Researcher: This site on the ribosomal maturation protein DarP mixes a small nonpolar patch with acidic and basic side chains, so a binder has to cover greasy surface without stranding polar groups away from water.

The target sequence is: MLDPVNEQPEKPSKTRRKKDMIALQKLGETLVNLPKSQLAKIPVPDELLEAVTVARSLKDHEAKRRQFQYIGKIMREIDPEPIKAALRKIESNSEANTVQFHQAEQWREKLIANGDDALQELLGIYPQLDRQSMRQLIRKAQYDRAHTKNSGAATMLFRCVRELLDN

The starting minibinder, 65 residues long, is: HEEEAEEAAEEFLANMTKKQLEELLFRLLEELRAVRRQGGGEATEELMRKIRMMMRLIMERLQQQ

A model of the two together, with the target as the first chain:
Amino acid sequence: MLDPVNEQPEKPSKTRRKKDMIALQKLGETLVNLPKSQLAKIPVPDELLEAVTVARSLKDHEAKRRQFQYIGKIMREIDPEPIKAALRKIESNSEANTVQFHQAEQWREKLIANGDDALQELLGIYPQLDRQSMRQLIRKAQYDRAHTKNSGAATMLFRCVRELLDN
Amino acid sequence: HEEEAEEAAEEFLANMTKKQLEELLFRLLEELRAVRRQGGGEATEELMRKIRMMMRLIMERLQQQ
């Protein structure tokens, strides 16, 4: 005989329900503060989208706070998981792009400062890179910096490194 | 007909303060939600369309202030 696994959750305490409501309200506030292009990527039900659109039109702080509370009410009536998943994807893409950008800047500066020693280090990480092409870019970027010139070599070096990191 | 309704709405809104516009917007959003929950039908859809039109006009005015 199979006993059903009957794990019905206990009714959450008042403290847990308050935390859940606060989290849903903050999720709604995140939607209101997103750029329109990012908001368009999120599967927001029509009723929620209408409420978010109203919030975005409000400039008064008290009016906006009132609307955030109203959005929280709507959020309790829908499944928030598709919205959360889309937000995680947006945040992950933005975070990854920021990390790569910073890493490419650090490598560019290291290559210009240390030349062949830094290039050897980069080769150890990315053996597939074109050593001769990279060395030529490094030397040109070093020359530009030493003579206060801008041939675009430093920019090209950054792009080459960023392509390596993107793999 | 809709052009006349929009012109009448614009005239009605022209004399409202920012606070009056905000309060009307909140009331219309609540009404839209209540009407949506009553279910479908031609009369219901027409009412929702009118509410949405008024809300749009109010939001445009608030954005310009």

Modeller: All the structures and outcomes here are computed predictions, and none is a laboratory measurement. The binder meets the target with its second and third helices. Mutations are always in the binder, and each mutant is compared with the baseline, the best design so far.

Researcher: Take E22D+E23D+L25V+R36Q, in helix 2. E22 touches target L58 near D60, L25 rests on target V54, and E23 and R36 form salt bridges with target R66 and E50, respectively. What happens?

Modeller: Predicted binding is greatly reduced, and no reliable pose emerges. All four side chains get shorter and may no longer reach their partners, but no single mutation can be blamed.

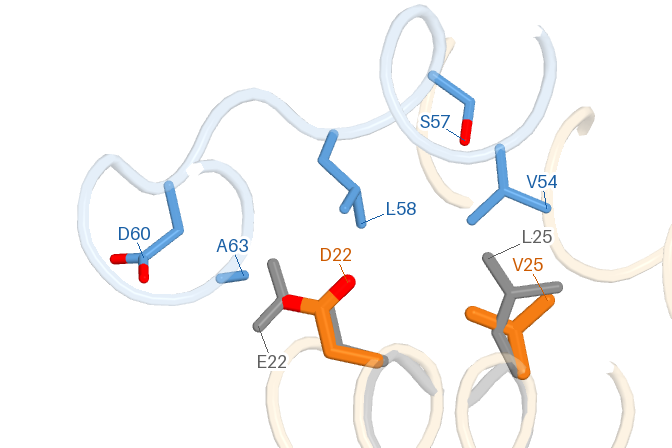
E22D and L25V are overlaid on the earlier pose near target V54, L58 and D60, with old side chains gray, new ones orange and target residues blue. Here and below, any dashes link polar atoms that lie close in one sampled model; a bond that most other predictions lack is treated as absent in the text.

Researcher: What about L29F? This helix 2 leucine sits against target A51, V54 and Y70.

Modeller: It comes out behind in the prediction. The ring keeps A51 and Y70 but loses V54, while binder F26 shifts off target L58, A63 and Q67 toward Y70. The extra bulk probably disturbs the local fit.

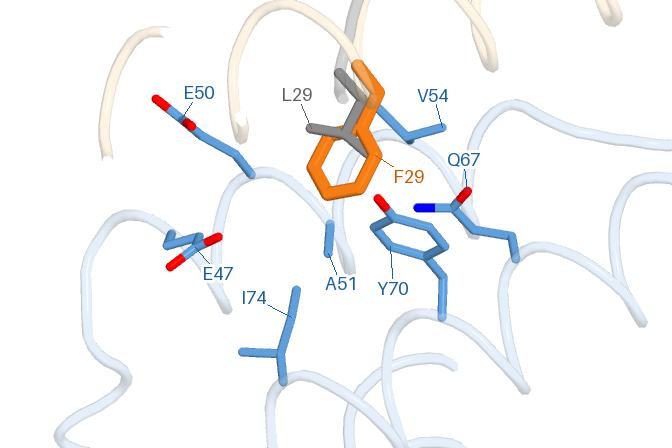
L29F is shown with target A51, V54, Q67 and Y70.

Researcher: And E22Q+F26R+E30A+L62I? E22 touches target L58, and F26 lies against target L58, A63, R66 and Q67. E30 grazes target Y70, while L62, in helix 3, skims target S57 to K59.

Modeller: This mutant is far less likely to bind, by the model, and has no dependable placement. An arginine beside target R66 could be repelled, though the other mutations may contribute.

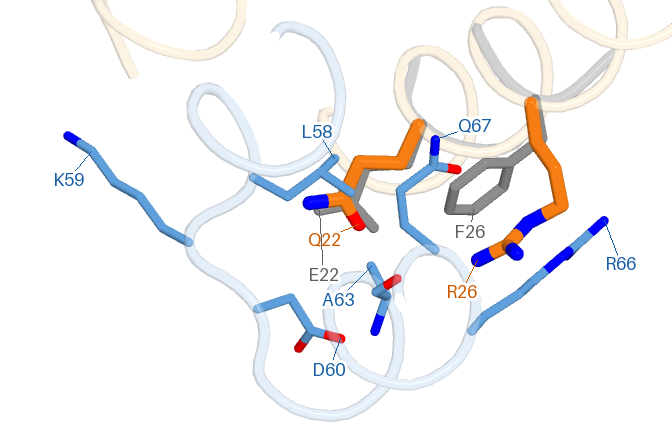
F26R and E22Q are overlaid on the earlier pose near target L58, D60 and R66.

Researcher: Consider F26Y+L32V+R37K+L62N. Besides those F26 and L62 contacts, L32 brushes target E50 and R37 pairs with target E77.

Modeller: It is far inferior by the score, with no trustworthy pose. Added polarity at two nonpolar positions may matter, but there are no contacts to confirm that.

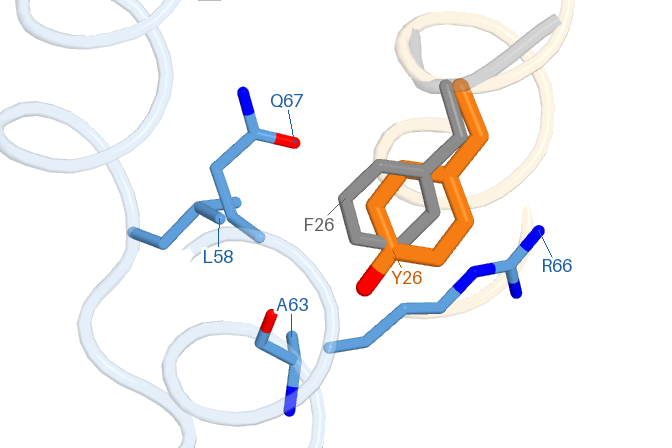
F26Y is overlaid on the earlier pose among target L58, A63, R66 and Q67.

Researcher: How does E23Y fare, replacing the glutamate paired with target R66?

Modeller: It is predicted to diminish binding. The tyrosine only grazes R66, and binder F26 loses target L58, A63 and Q67. The salt bridge may help hold this stretch of helix in place.

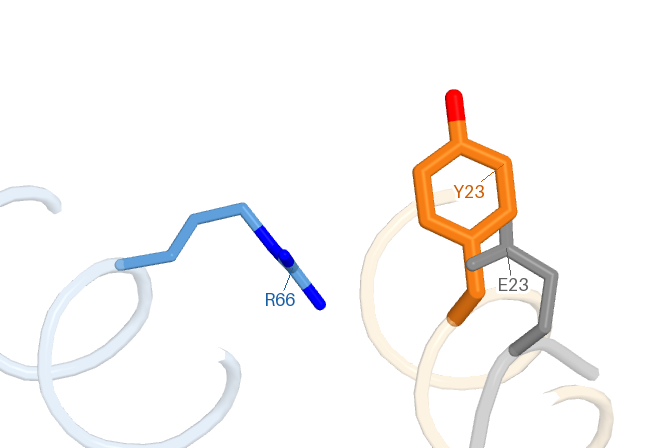
E23Y is shown beside target R66.

Researcher: Q63, in helix 3, leans on target S57. What does Q63E do?

Modeller: Predicted binding is essentially unchanged, so the mutation is not kept. The glutamate still meets S57 and adds a backbone hydrogen bond with target K59, apparently to little net effect.

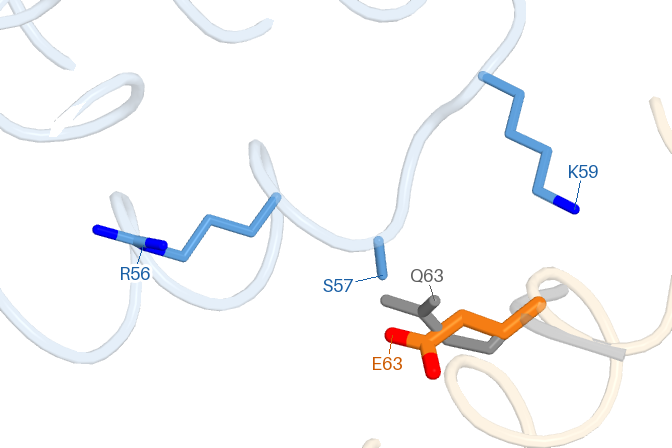
Q63E is shown with target R56, S57 and K59.

Researcher: And R37A, at the arginine that bridges to target E77?

Modeller: It comes out about level in the prediction, and the baseline stays. Alanine makes no lasting target contact, suggesting that this bridge is dispensable. Salt bridges often yield little because both charges are already well solvated when apart.

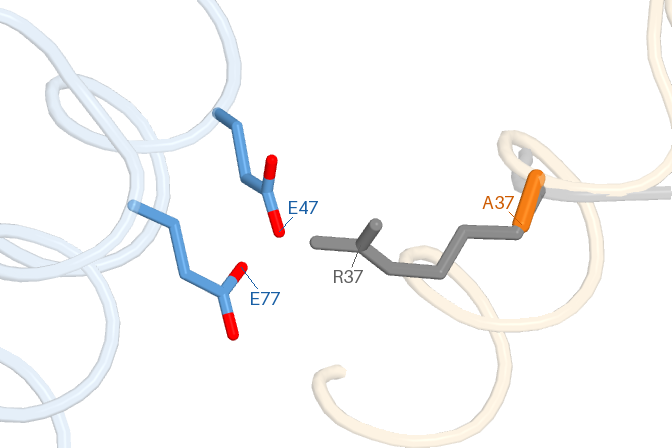
R37A is shown with target E47 and E77.

Researcher: What of L25F+F26Y+E30I+L32H? L25 covers target V54, F26 fills the patch around target A63, and E30 and L32 lightly touch target Y70 and E50.

Modeller: It falls far behind in the prediction, and its placement is uncertain. Two adjacent enlarged side chains might crowd the interface, though that is conjecture.

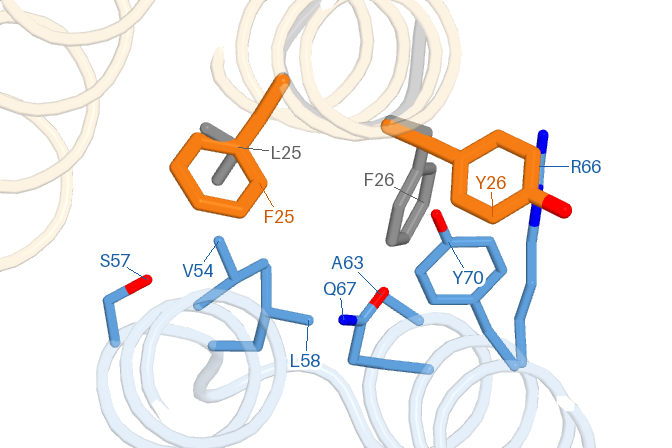
F26Y and L25F are overlaid on the earlier pose near target V54, L58, R66 and Y70.

Researcher: Then E23K+F26Y+E30N+R33V? Alongside the same F26 and E30 contacts, E23 pairs with target R66, and R33 with target E47 and E77.

Modeller: Predicted binding is sharply reduced, with no convincing pose. Lysine would face a like charge and valine cannot form salt bridges, so lost charge pairing is a plausible contributor.

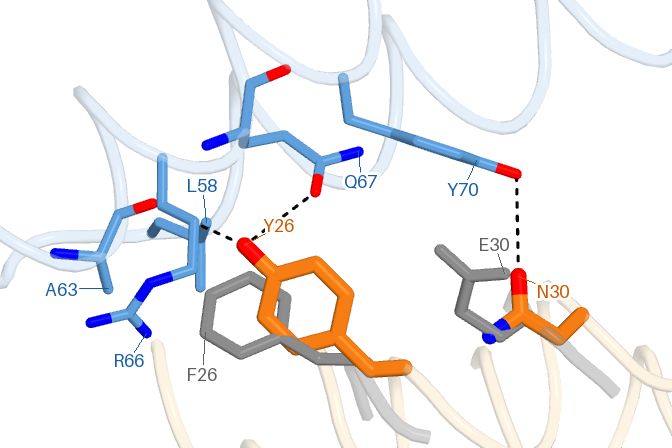
F26Y and E30N are shown with target L58, R66, Q67 and Y70.

Researcher: E22N+F26M+M55W+Q63Y spans both helices. E22 and F26 share target L58, M55 just reaches target V54, and Q63 meets target S57. What follows?

Modeller: The mutant is inferior by the score and docks differently. Binder N22 and M26 make no steady contact, W55 covers the area around target V54 and Y70, and Y63 meets target E62, A63 and R66. The new rings may draw helix 3 onto the surface that helix 2 occupies in the baseline.

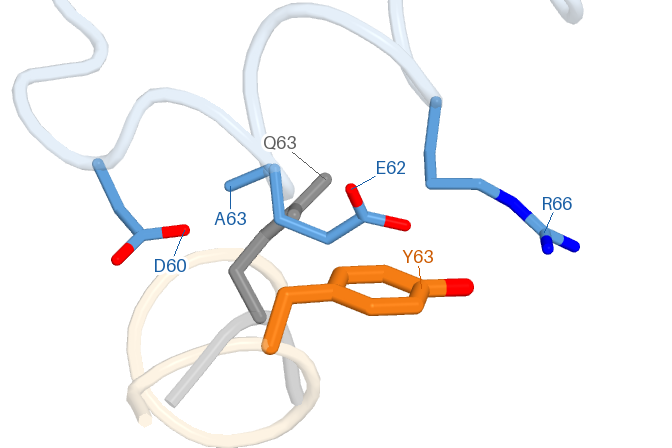
Q63Y is shown near target E62, A63 and R66, with the old binder overlaid on the new pose.

Researcher: How about E23W+F26V+L32H+R36H? E23 and F26 both engage target R66, L32 brushes target E50, and R36 bridges to E50 while touching target E47.

Modeller: By the model, it is less likely to bind. W23 hydrogen-bonds to target D60 and lies against E62, A63 and R66. However, V26 keeps only target L58, H36 has no steady partner, and binder M59 loses target T53 and V54. The new contacts seemingly fail to repay the losses.

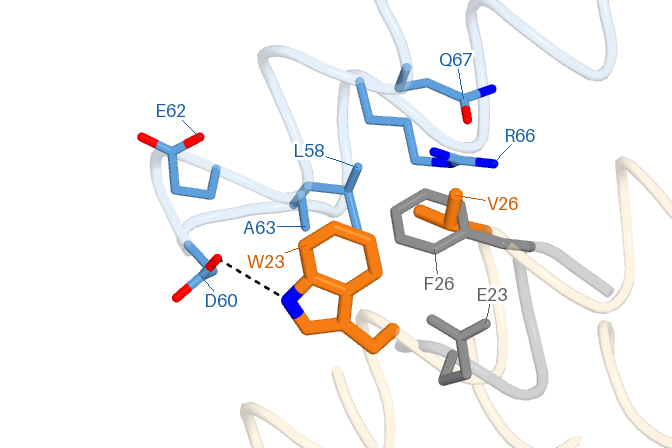
F26V and E23W are shown with target L58, D60, E62, A63 and R66.

Researcher: What does F26Y do alone, given that the phenylalanine touches target L58, A63, R66 and Q67?

Modeller: Predicted binding is reduced. The tyrosine lies against target R66 and Y70 instead, perhaps because its hydroxyl is awkward to bury in the original spot. The earlier mutants containing F26Y fare much worse, so their other mutations probably add to the cost.

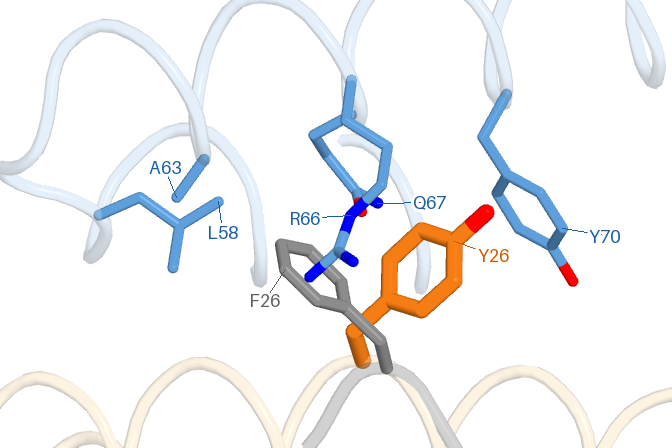
F26Y is shown with target L58, A63, R66, Q67 and Y70.

Researcher: And L29Q, at the leucine against target A51, V54 and Y70?

Modeller: It is predicted to boost binding and becomes the baseline. Glutamine keeps Y70 and hydrogen-bonds to target Q67, while binder R36 gains a bridge to target E47. Taken with L29F, this suggests that a slim side chain with a polar tip suits this spot better than added nonpolar bulk.

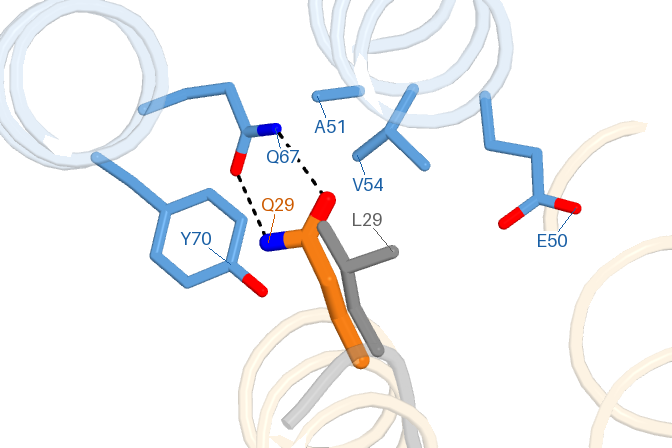
L29Q is shown with target A51, V54, Q67 and Y70.

Researcher: On that baseline, take K18Q+F26W+R37K+Q65L. F26 now rests on target R66 and Y70, and R37 pairs with target E77. Neither K18 in helix 2 nor Q65 at the tail has a steady partner.

Modeller: It comes out ahead in the prediction, and all four mutations carry forward. W26 and K37 keep their predecessors' partners, Q18 meets target K59, L65 grazes it, and binder L62 gains a backbone hydrogen bond to it. The broader ring or the added contact around K59 could explain the gain, but neither is isolated.

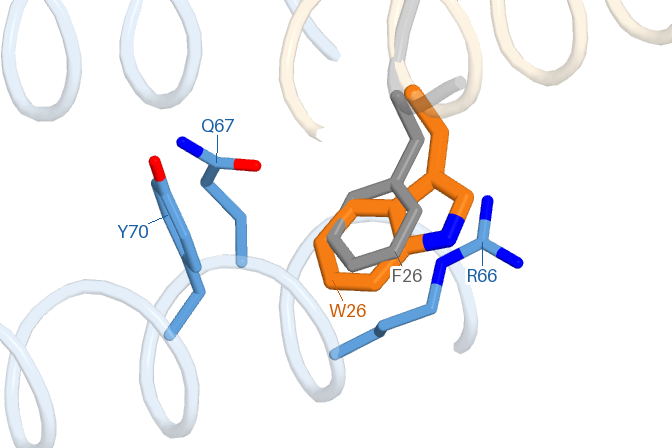
F26W is shown with target R66, Q67 and Y70.

Researcher: What about E22R+W26F+R52V+L65Y? E22 now touches target L58 and A63 and hydrogen-bonds to the backbone of target K59 and D60. W26 lies on target R66 and Y70, R52 in helix 3 bridges to target E50, and L65 grazes K59.

Modeller: It is much less likely to bind, by the model, and cannot be placed reliably. Arginine looks suited to the acidic target D60, but it cannot accept backbone hydrogen bonds as glutamate can. That may contribute, as may losing the bridge from binder R52.

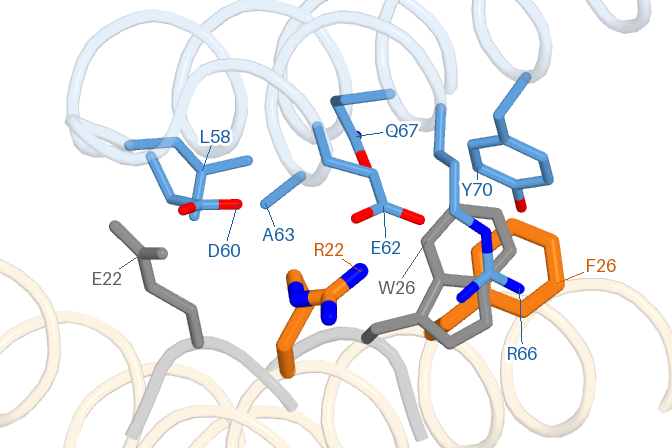
E22R and W26F are shown with target L58, D60, R66 and Y70.

Researcher: And E22F+E23D+L25M+L65E? E22 and L65 start from those same contacts, with E23 on target R66 and L25 on target V54.

Modeller: Predicted binding is strongly reduced. D23 and M25 keep those partners, but F22 lies against target E62, A63 and R66 without the backbone hydrogen bonds. Binder Q18 loses target K59, and binder M59 loses target T53 and S57. A looser hold on the target loop is a possible cause.

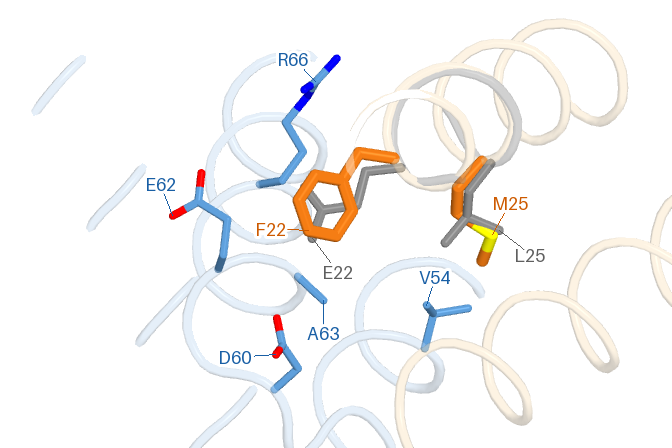
E22F and L25M are shown near target V54, E62, A63 and R66, with the old binder overlaid on the new pose.

Researcher: Consider E22D+R36Q+R52E+L62F. E22 and L62 hydrogen-bond to that loop, R36 bridges to target E47 and E50, and R52 also pairs with E50.

Modeller: By the score, it is far inferior. The binder moves to another surface, with D22 hydrogen-bonding to target N150 and T155, and E52 to target H102. Removing two positive charges and adding a negative one probably makes the original acidic patch less welcoming.

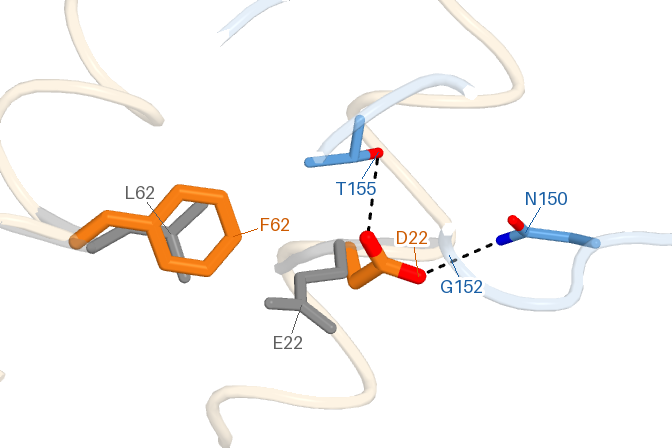
E22D and L62F are shown near target N150, G152 and T155, with the old binder overlaid on the new pose.

Researcher: Which design is best overall?

Modeller: The one carrying K18Q+F26W+L29Q+R37K+Q65L. Its predicted binding is greatly improved over the start, and its interface is modelled with confidence.

Its sequence is: HEEEAEEAAEEFLANMTQKQLEELLWRLQEELRAVRKQGGGEATEELMRKIRMMMRLIMERLQQL

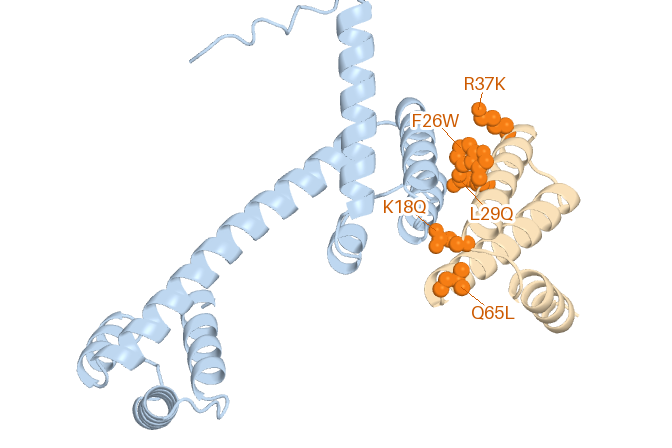
The final complex shows the target in pale blue and the binder in pale orange, with side chains that differ from the start as orange spheres.

Researcher: So what does this target want from a binder?

Modeller: At the center, the predictions favor glutamine at binder position 29, reaching target Q67, and an aromatic ring at 26, tryptophan in the best design, against target R66 and Y70. Nonpolar binder L25 and M59 cover target V54.

Around that, they favor matched charges: binder E23 opposite target R66, and binder R33, R36 and R52 facing the acidic patch of target E47, E50 and E77. The charge at binder position 37 appears optional. Binder Q18, E22 and L62 hold the loop around target K59. Most of these roles are inferred from contacts and combined mutations.

The single mutations argue against phenylalanine at 29 and tyrosine at 23 or 26. More tentatively, the predictions favor keeping glutamate at 22 and avoiding neutral or acidic replacements for the arginines at 33, 36 and 52.